Target, a DUF7344 domain-containing protein from Haladaptatus: MSSDSTDLPRTGTNSIGSDDLDTLMELLADHRRRYALYYLRKQESEVEIDELASRIAEWDSDDRERILTELRHKHLPKMEEVGIIERDGDEVRREDTNDPIDRYLDIAGEVEKLP

Starting antibody Fv: VH: EVKLEESGGGLVQPGGSMKLSCAASGFTLSSYGMDWVRQSPEKGLEWVAEILTPKYSYAIHYAESVKGRFTVSRDDSKSSVYLQMNSLRAEDTGIYYCSGREARYWGQGTLVTVSA VL: QVVLTQSPGIMSASPGEKVTITCSASSSGLAVYWFQQKPGTSPKLWIYSTNSLISGVPARFRGSGSGTSYSLTISRMEAEDAATYYCQQIDVNTLTFGGGTKLEIK

Predicted starting complex, target first:
């Protein structure tokens, strides 16, 4: 009924539906979700949530503990529900099936002057 | 199936002590943080304490109303979380729930009554 | 000491009516959750991160808001929606619940 059915298309799909694009754009509308994805897409393995907060803090001008709280309660749950990340306890990794999101992240990263 | 089960509640006099237990099954407790939340007719729901996994720099937090009187702990080998309550007051009366994985799991609660 | 004020404290709605429950915080936090609780049962997380529905929650529910002002809306009331609803604000190392809104079916 709800968010489980809104998973983004698999890698290699050249087009996505309007509802899937809306979901993607909503995810990308928050800079801390983008920062998380910039970091996670560069990792070969799972990342501790506590470490992820520290890495985002290098790019953000807010307190690390505030970033950690937002990740735990706001951002990671949203990202997990739509299937862009997988969470195992205190560890997170990027799901490797979302080709369209990488294209948007490349553009956003260049505009924001982040990797 | 995820299941949380609280126990250890009952009647206690003001100034007394009581220890609550929360037994977890159906998931790996050592992977997740847990909370204690209480409920009374006067105050509704009230967060009490949080205990995260030791991977976090600051794993344990308390509500101001219980700081110094309550101690939360976990024993992952027994799949259990505990709440030691000391110096109990009438306003501590309520149903105590354990909750996990950012409020996605809940037990059925155990009643604590602090009365003379 | 953040105070969350829910309004109204109690209300009734007929089947099919639009319902809006509000939650006002004395200061901004980092995340807002909503819980549903029926008599004799534990609270259930219903809406997380302001506007995300927990799996299995009917699509007639919607969460919205920002800063210090949040709401839960039911587009068309159904009898099964009668319950007490709590908002919760999460901030660094602290969680605060609102006082609850009891929603009854007419």
């Amino acid at each position: 009924m709800s968010s489980d059915s809104t998973d983004l298309p698999r890698t290699g799909t050249n087009s996505i539906g309007s509802d899937d694009l809306d979901t993607l754009m909503e995810l990308l509308a928050d800079h801390r979700r983008r920062y998380a994805l910039y970091y996670l897409r560069k990792q070969e393995s799972e990342v501790e949530i506590d470490e992820l907060a520290s890495r985002i803090a290098e790019w953000d001008s807010d307190d690390r503990e505030r970033i950690l709280t937002e990740l735990r309660h706001k951002h990671l749950p949203k990202m997990e529900e739509v299937g862009i990340i997988e969470r195992d306890g205190d560890e997170v990794r990027r799901e490797d099936t979302n080709d369209p999101i990488d294209r948007y992240l490349d553009i956003a990263g260049e505009v924001e002057k982040l990797p | 199936e995820v299941k949380l089960e609280e126990s250890g509640g009952g009647l206690v006099q003001p100034g007394g002590s009581m220890k609550l237990s929360c037994a977890a099954s159906g998931f790996t407790l050592s992977s997740y943080g847990m909370d204690w939340v209480r409920q009374s007719p006067e105050k509704g729901l009230e967060w009490v304490a949080e205990i995260l996994t030791p991977k976090y720099s600051y794993a344990i937090h308390y509500a101001e109303s219980v700081k110094g009187r309550f101690t939360v702990s976990r024993d992952d080998s027994k799949s259990s979380v505990y709440l030691q309550m000391n110096s109990l007051r009438a306003e501590d009366t309520g149903i105590y729930y354990c909750s996990g994985r950012e409020a996605r799991y809940w037990g059925q609660g155990t009643l604590v009554t602090v009365s003379a | 000491q953040v105070v969350l004020t829910q309004s109204p404290g109690i209300m009734s709605a007929s089947p099919g009516e639009k319902v809006t429950i509000t939650c006002s915080a004395s200061s901004s936090g980092l995340a807002v959750y909503w819980f549903q609780q029926k008599p004799g049962t534990s609270p259930k997380l219903w809406i997380y991160s302001t506007n995300s529905l927990i799996s299995g929650v009917p699509a007639r529910f919607r969460g919205s808001g920002s800063g210090t002002s949040y709401s839960l809306t039911i587009s068309r009331m159904e009898a099964e929606d009668a319950a007490t609803y709590y908002c919760q604000q999460i901030d660094v190392n602290t969680l605060t619940f609102g006082g609850g809104t009891k929603l009854e079916i007419k």

The site spans a helical face, including R66, L68, T69, R72, H73, K74 and K78, and neighbouring strands and loops bearing R87 and the acidic E48, D88, D90 and E91. Binder residues carry H: or L: for the heavy or light chain and are numbered sequentially along each; target residues have no prefix. All structures and outcomes come from computation, and none from experiment.

## Trial 1

L:L30→H replaces a CDR-L1 leucine lying against R66, T69 and E70. In this variant, predicted recognition of the target is far poorer than in the starting design. No reliable bound arrangement emerges. Leucine probably suits the nonpolar portions of these side chains better than a polar ring does.

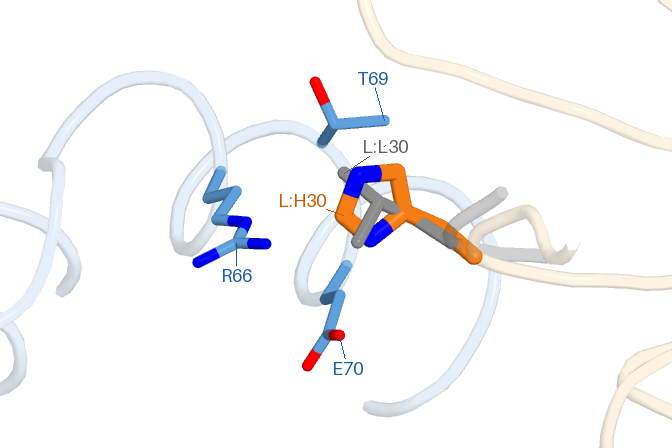
L:L30→H beside R66, T69 and E70, with the old side chain gray, the new one orange and target residues blue. Dashes in these pictures mark polar contacts in a single prediction; some don't hold up in repeat predictions, and the text doesn't count them.

## Trial 2

H:S31→V alters a CDR-H1 serine that grazes G89 and D90. Modelled binding deteriorates relative to the starting design. Valine rests against G89, but a purely hydrophobic group may be unwelcome beside this acidic loop.

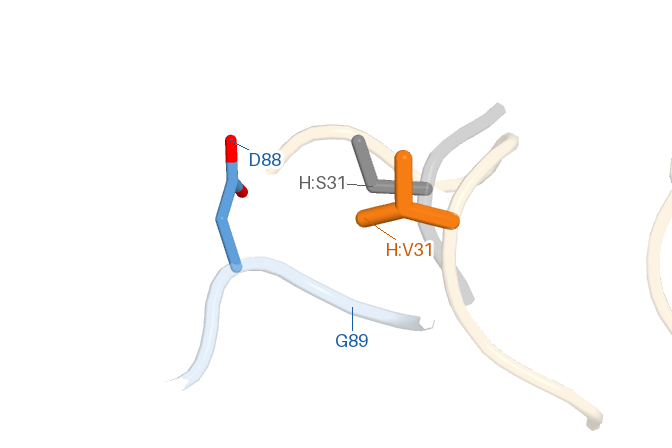
H:S31→V with D88 and G89.

## Trial 3

L:L30→K/L:N51→I/L:L53→H/L:V92→E changes the leucine against R66, T69 and E70, an asparagine hydrogen-bonded to K78, a leucine without stable contact, and a valine against E65 and R66. Given these edits, the model expects greatly diminished binding. The complex cannot be placed with confidence. Introducing charge at two nonpolar contacts is a plausible cause, though no edit is isolated.

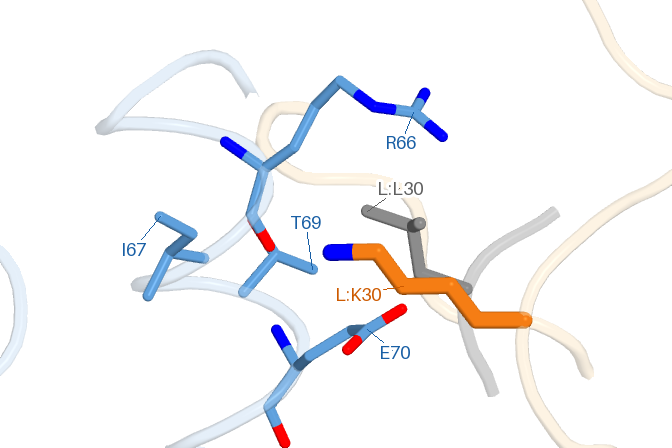
L:L30→K, overlaid on the earlier design's pose, with R66, I67, T69 and E70.

## Trial 4

In H:L52→D/H:T53→R/H:E102→Y/L:S49→Y, the outgoing leucine touches R72 and the threonine hydrogen-bonds to D90. The glutamate meets H73 and pairs with R87, while the serine binds the backbone of H73 and K74 and contacts K78. Predicted recognition is far poorer than in the starting design.

The binder shifts on the target. H:D52 finds no lasting partner, and H:R53 pairs with D90 but approaches the like-charged R72. H:Y102 lies against R72 and R87 without a salt bridge, and L:Y49 against E70, H73 and K74. L:Y33 loses its bond to the H73 backbone. The added bulk and altered charges may together displace the binder.

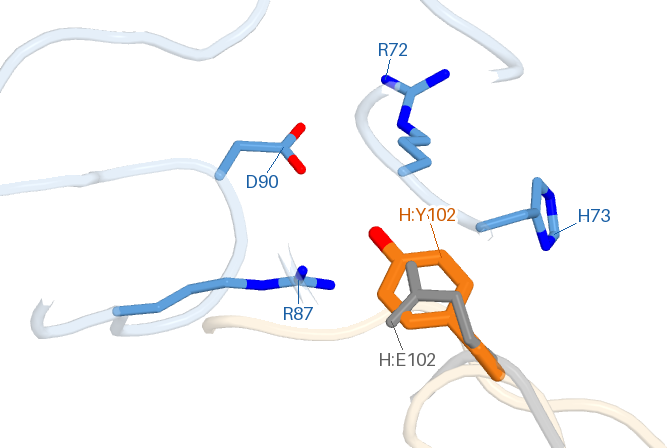
H:E102→Y with R72, H73, R87 and D90.

## Trial 5

H:T53→Q/H:K55→R/H:Y58→A/L:S52→Y replaces hydrogen-bond partners of D90 (H:T53) and K78 (L:S52), a lysine paired with E91, and a tyrosine brushing E65. Computed binding deteriorates sharply against the starting design. No dependable pose results, so the cause is uncertain, although larger side chains may disrupt polar contacts on both sides of the site.

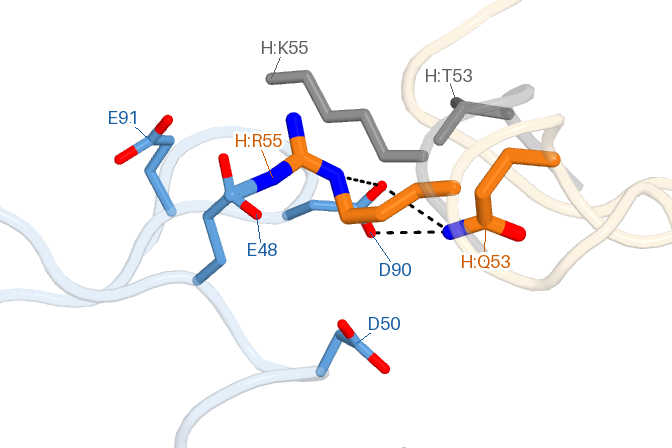
H:K55→R and H:T53→Q with E48, D50, D90 and E91.

## Trial 6

L:S49→D changes the CDR-L2 serine that touches K74 and K78 and hydrogen-bonds to the H73 and K74 backbone. The model expects improved binding, and this variant becomes the best design so far.

Aspartate stays against both lysines and forms a salt bridge with K78, while the serine's hydrogen bonds and that between L:N51 and K78 disappear. The L:L30 backbone gains a bond to K74. A compact negative group beside two positive ones probably outweighs the losses.

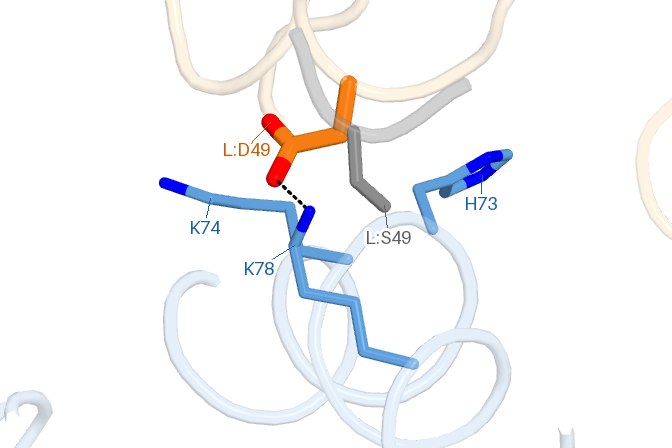
L:S49→D with H73, K74 and K78.

## Trial 7

L:A31→S adds a hydroxyl to a CDR-L1 alanine that now rests on K74. Predicted recognition improves over the best design so far, and the edit is carried forward with L:D49. Serine only skims H73 and K74, and the L:L30 backbone bond to K74 is lost, so the contacts do not explain the gain.

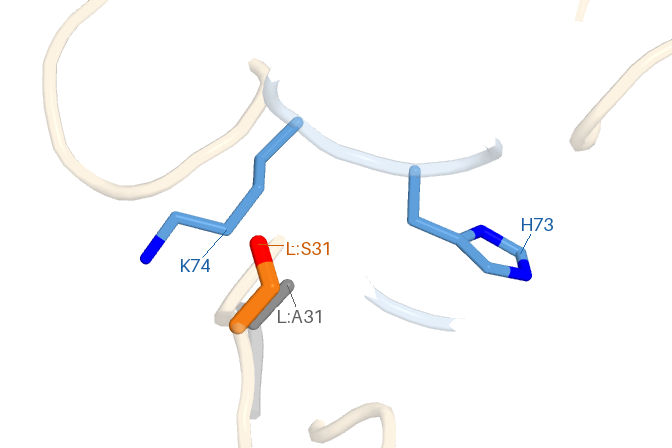
L:A31→S with H73 and K74.

## Trial 8

H:E50→Y/H:E102→Y/L:Y33→F/L:L53→Q alters residues in marginal contact with R72 (H:E50) and E81 (L:L53), the glutamate now bridging R72 and R87, and the tyrosine hydrogen-bonded to H73. Modelled binding falls far below that of the best design so far. No trustworthy pose is found. Removing the carboxylate between the arginines and the hydroxyl at H73 could each be costly, but their effects cannot be separated.

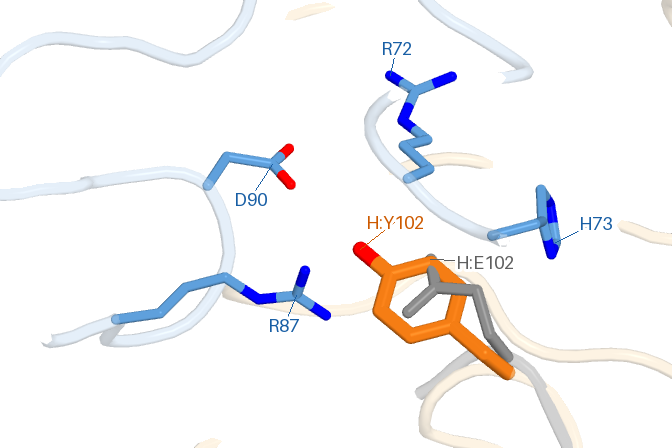
H:E102→Y with R72, H73, R87 and D90.

## Trial 9

H:R101→H replaces a CDR-H3 arginine that forms a salt bridge with E80. The model expects essentially unaltered binding, and the edit is set aside. Histidine makes only glancing contact with R87, suggesting that the bridge to E80 contributes little.

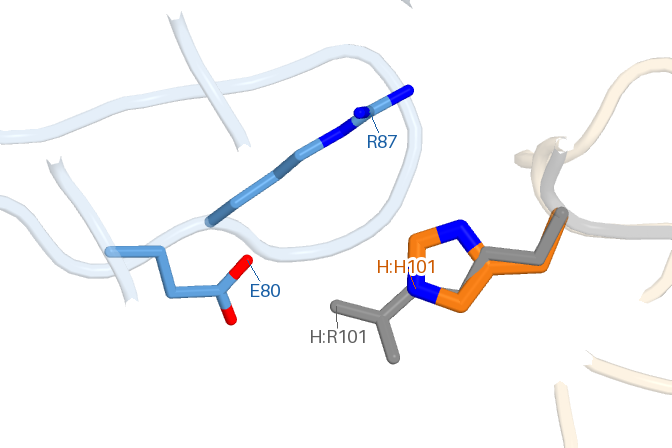
H:R101→H with E80 and R87.

## Trial 10

H:S31→K lengthens the serine at the edge of G89 and D90. Predicted recognition about equals that of the best design so far, which stays unchanged. Lysine reaches D88 and G89 and pairs with D88, but H:Y32 loses its bond to the G89 backbone and H:K55 leaves D90. Charge seems better tolerated here than valine was, with gains and losses cancelling.

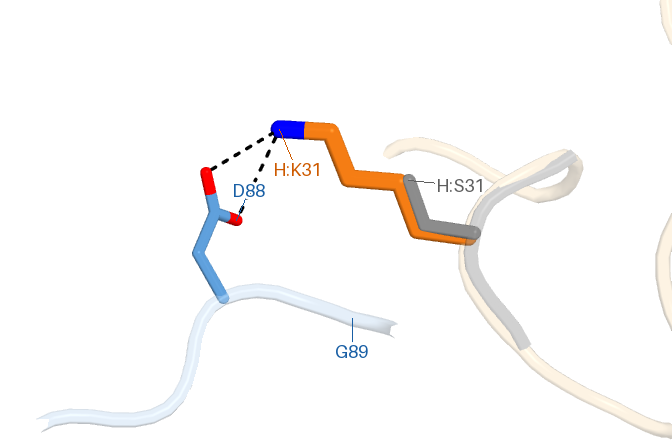
H:S31→K with D88 and G89.

## Trial 11

L:I90→T changes a CDR-L3 isoleucine set against H73. Computed binding deteriorates steeply versus the best design so far. Threonine still touches H73, but H:K55 loses contact with E48 and D90, and H:Y56 trades L68 for E48. A smaller, more polar neighbour may support H73 less well, with effects reaching the heavy chain.

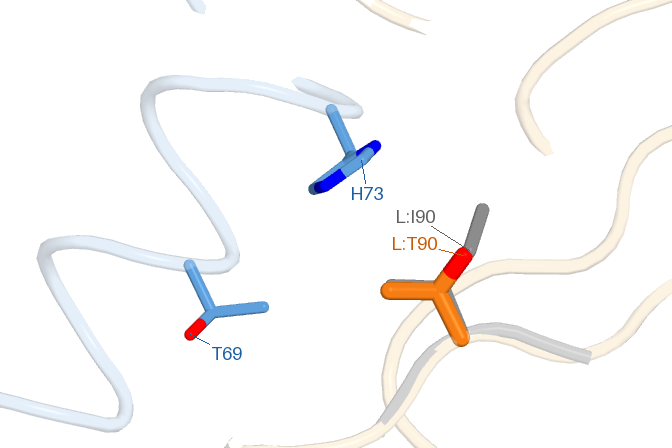
L:I90→T with T69 and H73.

## Trial 12

H:L52→V shortens a CDR-H2 leucine that now scarcely reaches R72. The model expects about the same binding, and the edit is not kept. Valine settles against R72 while H:K55 loses its salt bridge with E91, apparently an even exchange.

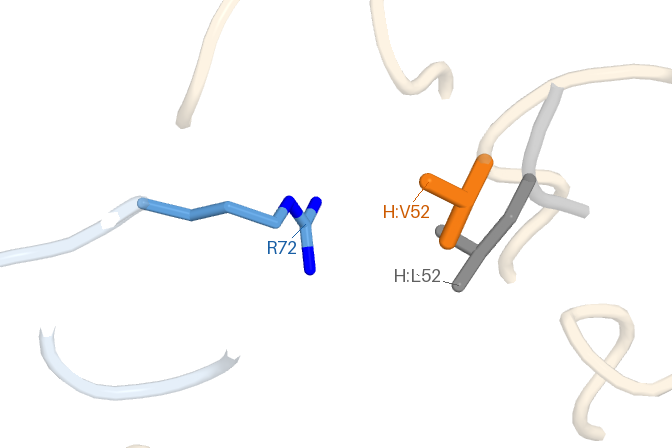
H:L52→V with R72.

## Trial 13

H:L52→Y/H:T53→S/H:Y56→S/H:R101→H changes that same leucine, the threonine bonded to D90, a tyrosine against D50 and L68, and the arginine paired with E80. Predicted recognition improves, making this the best design so far.

H:Y52 covers L68 and R72, H:S53 keeps the bond to D90, and H:S56 hydrogen-bonds to R72 and D90. H:S31 and H:Y32 gain contact with D88, while H:K55 loses a salt bridge with E48. Moving the aromatic ring from position 56 to 52 may preserve cover of L68 while making room for polar bonds. H:H101 again only brushes R87 and was neutral alone, which points to the CDR-H2 edits without singling one out.

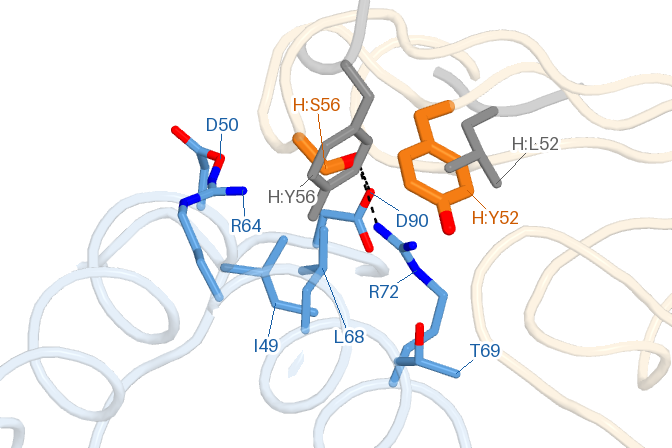
H:Y56→S and H:L52→Y with I49, D50, R64, L68, T69, R72 and D90.

## Trial 14

H:S53→R replaces the serine hydrogen-bonded to D90. Modelled binding holds roughly steady against the best design so far, so serine stays. Arginine forms salt bridges with E48 and E91, but H:K55 loses contact with both, and H:S56 loses its bond to R72. The arginine seems largely to take over the lysine's partners.

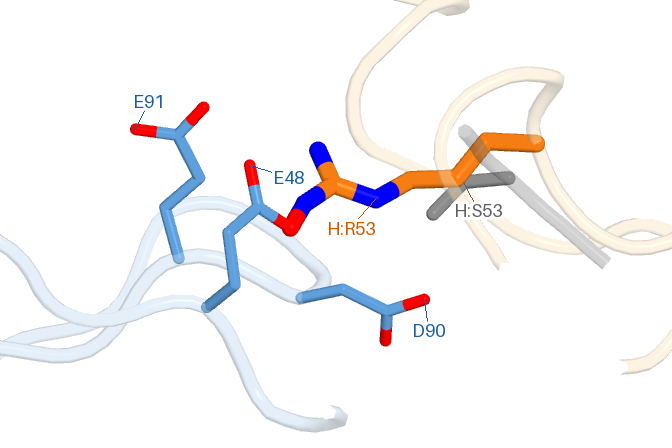
H:S53→R with E48, D90 and E91.

## Trial 15

H:S57→G removes a CDR-H2 side chain that just reaches D50. The model expects little change in binding, and the edit is not adopted. Glycine is equally peripheral, and a new backbone hydrogen bond between H:K55 and I49 brings no evident benefit.

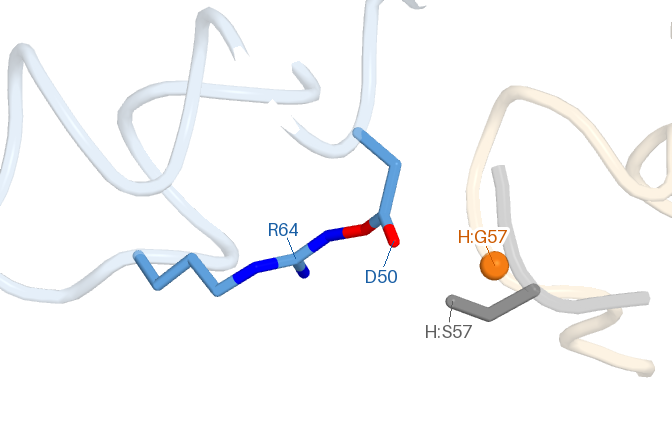
H:S57→G with D50 and R64.

## Trial 16

L:L30→F enlarges the leucine against R66, T69 and E70. Predicted recognition is poorer than in the best design so far. Phenylalanine retains R66 and T69 but loses E70. Together with the histidine result, this suggests that a branched aliphatic chain fits here better than a flat ring.

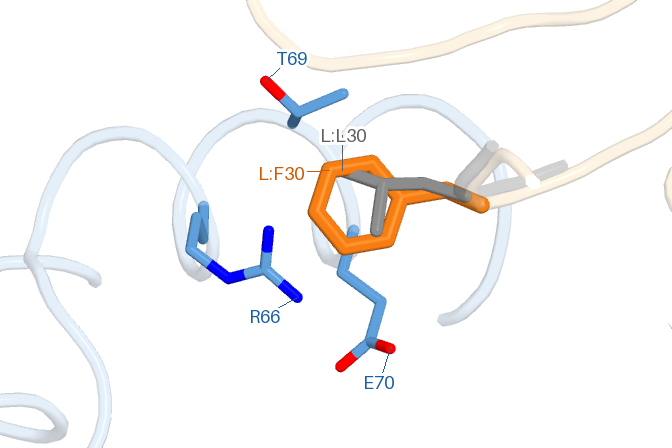
L:L30→F with R66, T69 and E70.

## The resulting design

The best design overall is that of trial 13, carrying H:L52→Y/H:T53→S/H:Y56→S/H:R101→H/L:A31→S/L:S49→D. Its interface is modelled with confidence, and its predicted binding is far better than that of the starting design.

Final sequence: VH: EVKLEESGGGLVQPGGSMKLSCAASGFTLSSYGMDWVRQSPEKGLEWVAEIYSPKSSYAIHYAESVKGRFTVSRDDSKSSVYLQMNSLRAEDTGIYYCSGHEARYWGQGTLVTVSA VL: QVVLTQSPGIMSASPGEKVTITCSASSSGLSVYWFQQKPGTSPKLWIYDTNSLISGVPARFRGSGSGTSYSLTISRMEAEDAATYYCQQIDVNTLTFGGGTKLEIK

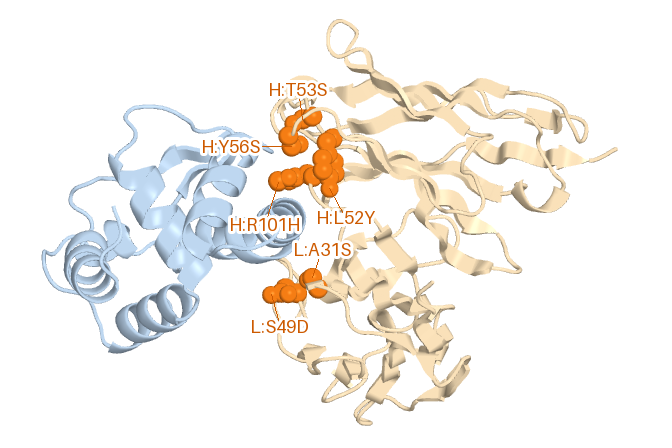
The whole final complex, with the target pale blue, the binder pale orange and side chains that differ from the start as orange spheres.

Along the helix, the predictions favor aliphatic side chains at L:L30, against R66, T69 and E70, and at L:I90, against H73. They favor a short acid, L:D49, beside K74 and K78, and serine at L:31 for reasons that remain unclear. H:E102 between R72 and R87, L:Y33 at H73, L:S52 at K78 and L:V92 at E65 and R66 also carry the interface, although they were changed only in combinations, all predicted to bind far worse.

On the heavy-chain side, the predictions favor a combination of aromatic H:Y52 over L68 and R72 with small hydroxyl groups, H:S53 and H:S56, at D90, alongside H:Y32 at D88. They argue against rings at L:30, threonine at L:90 and valine at H:31. Extra positive charge facing the acidic residues brings no predicted gain, probably because its salt bridges come at the expense of existing contacts.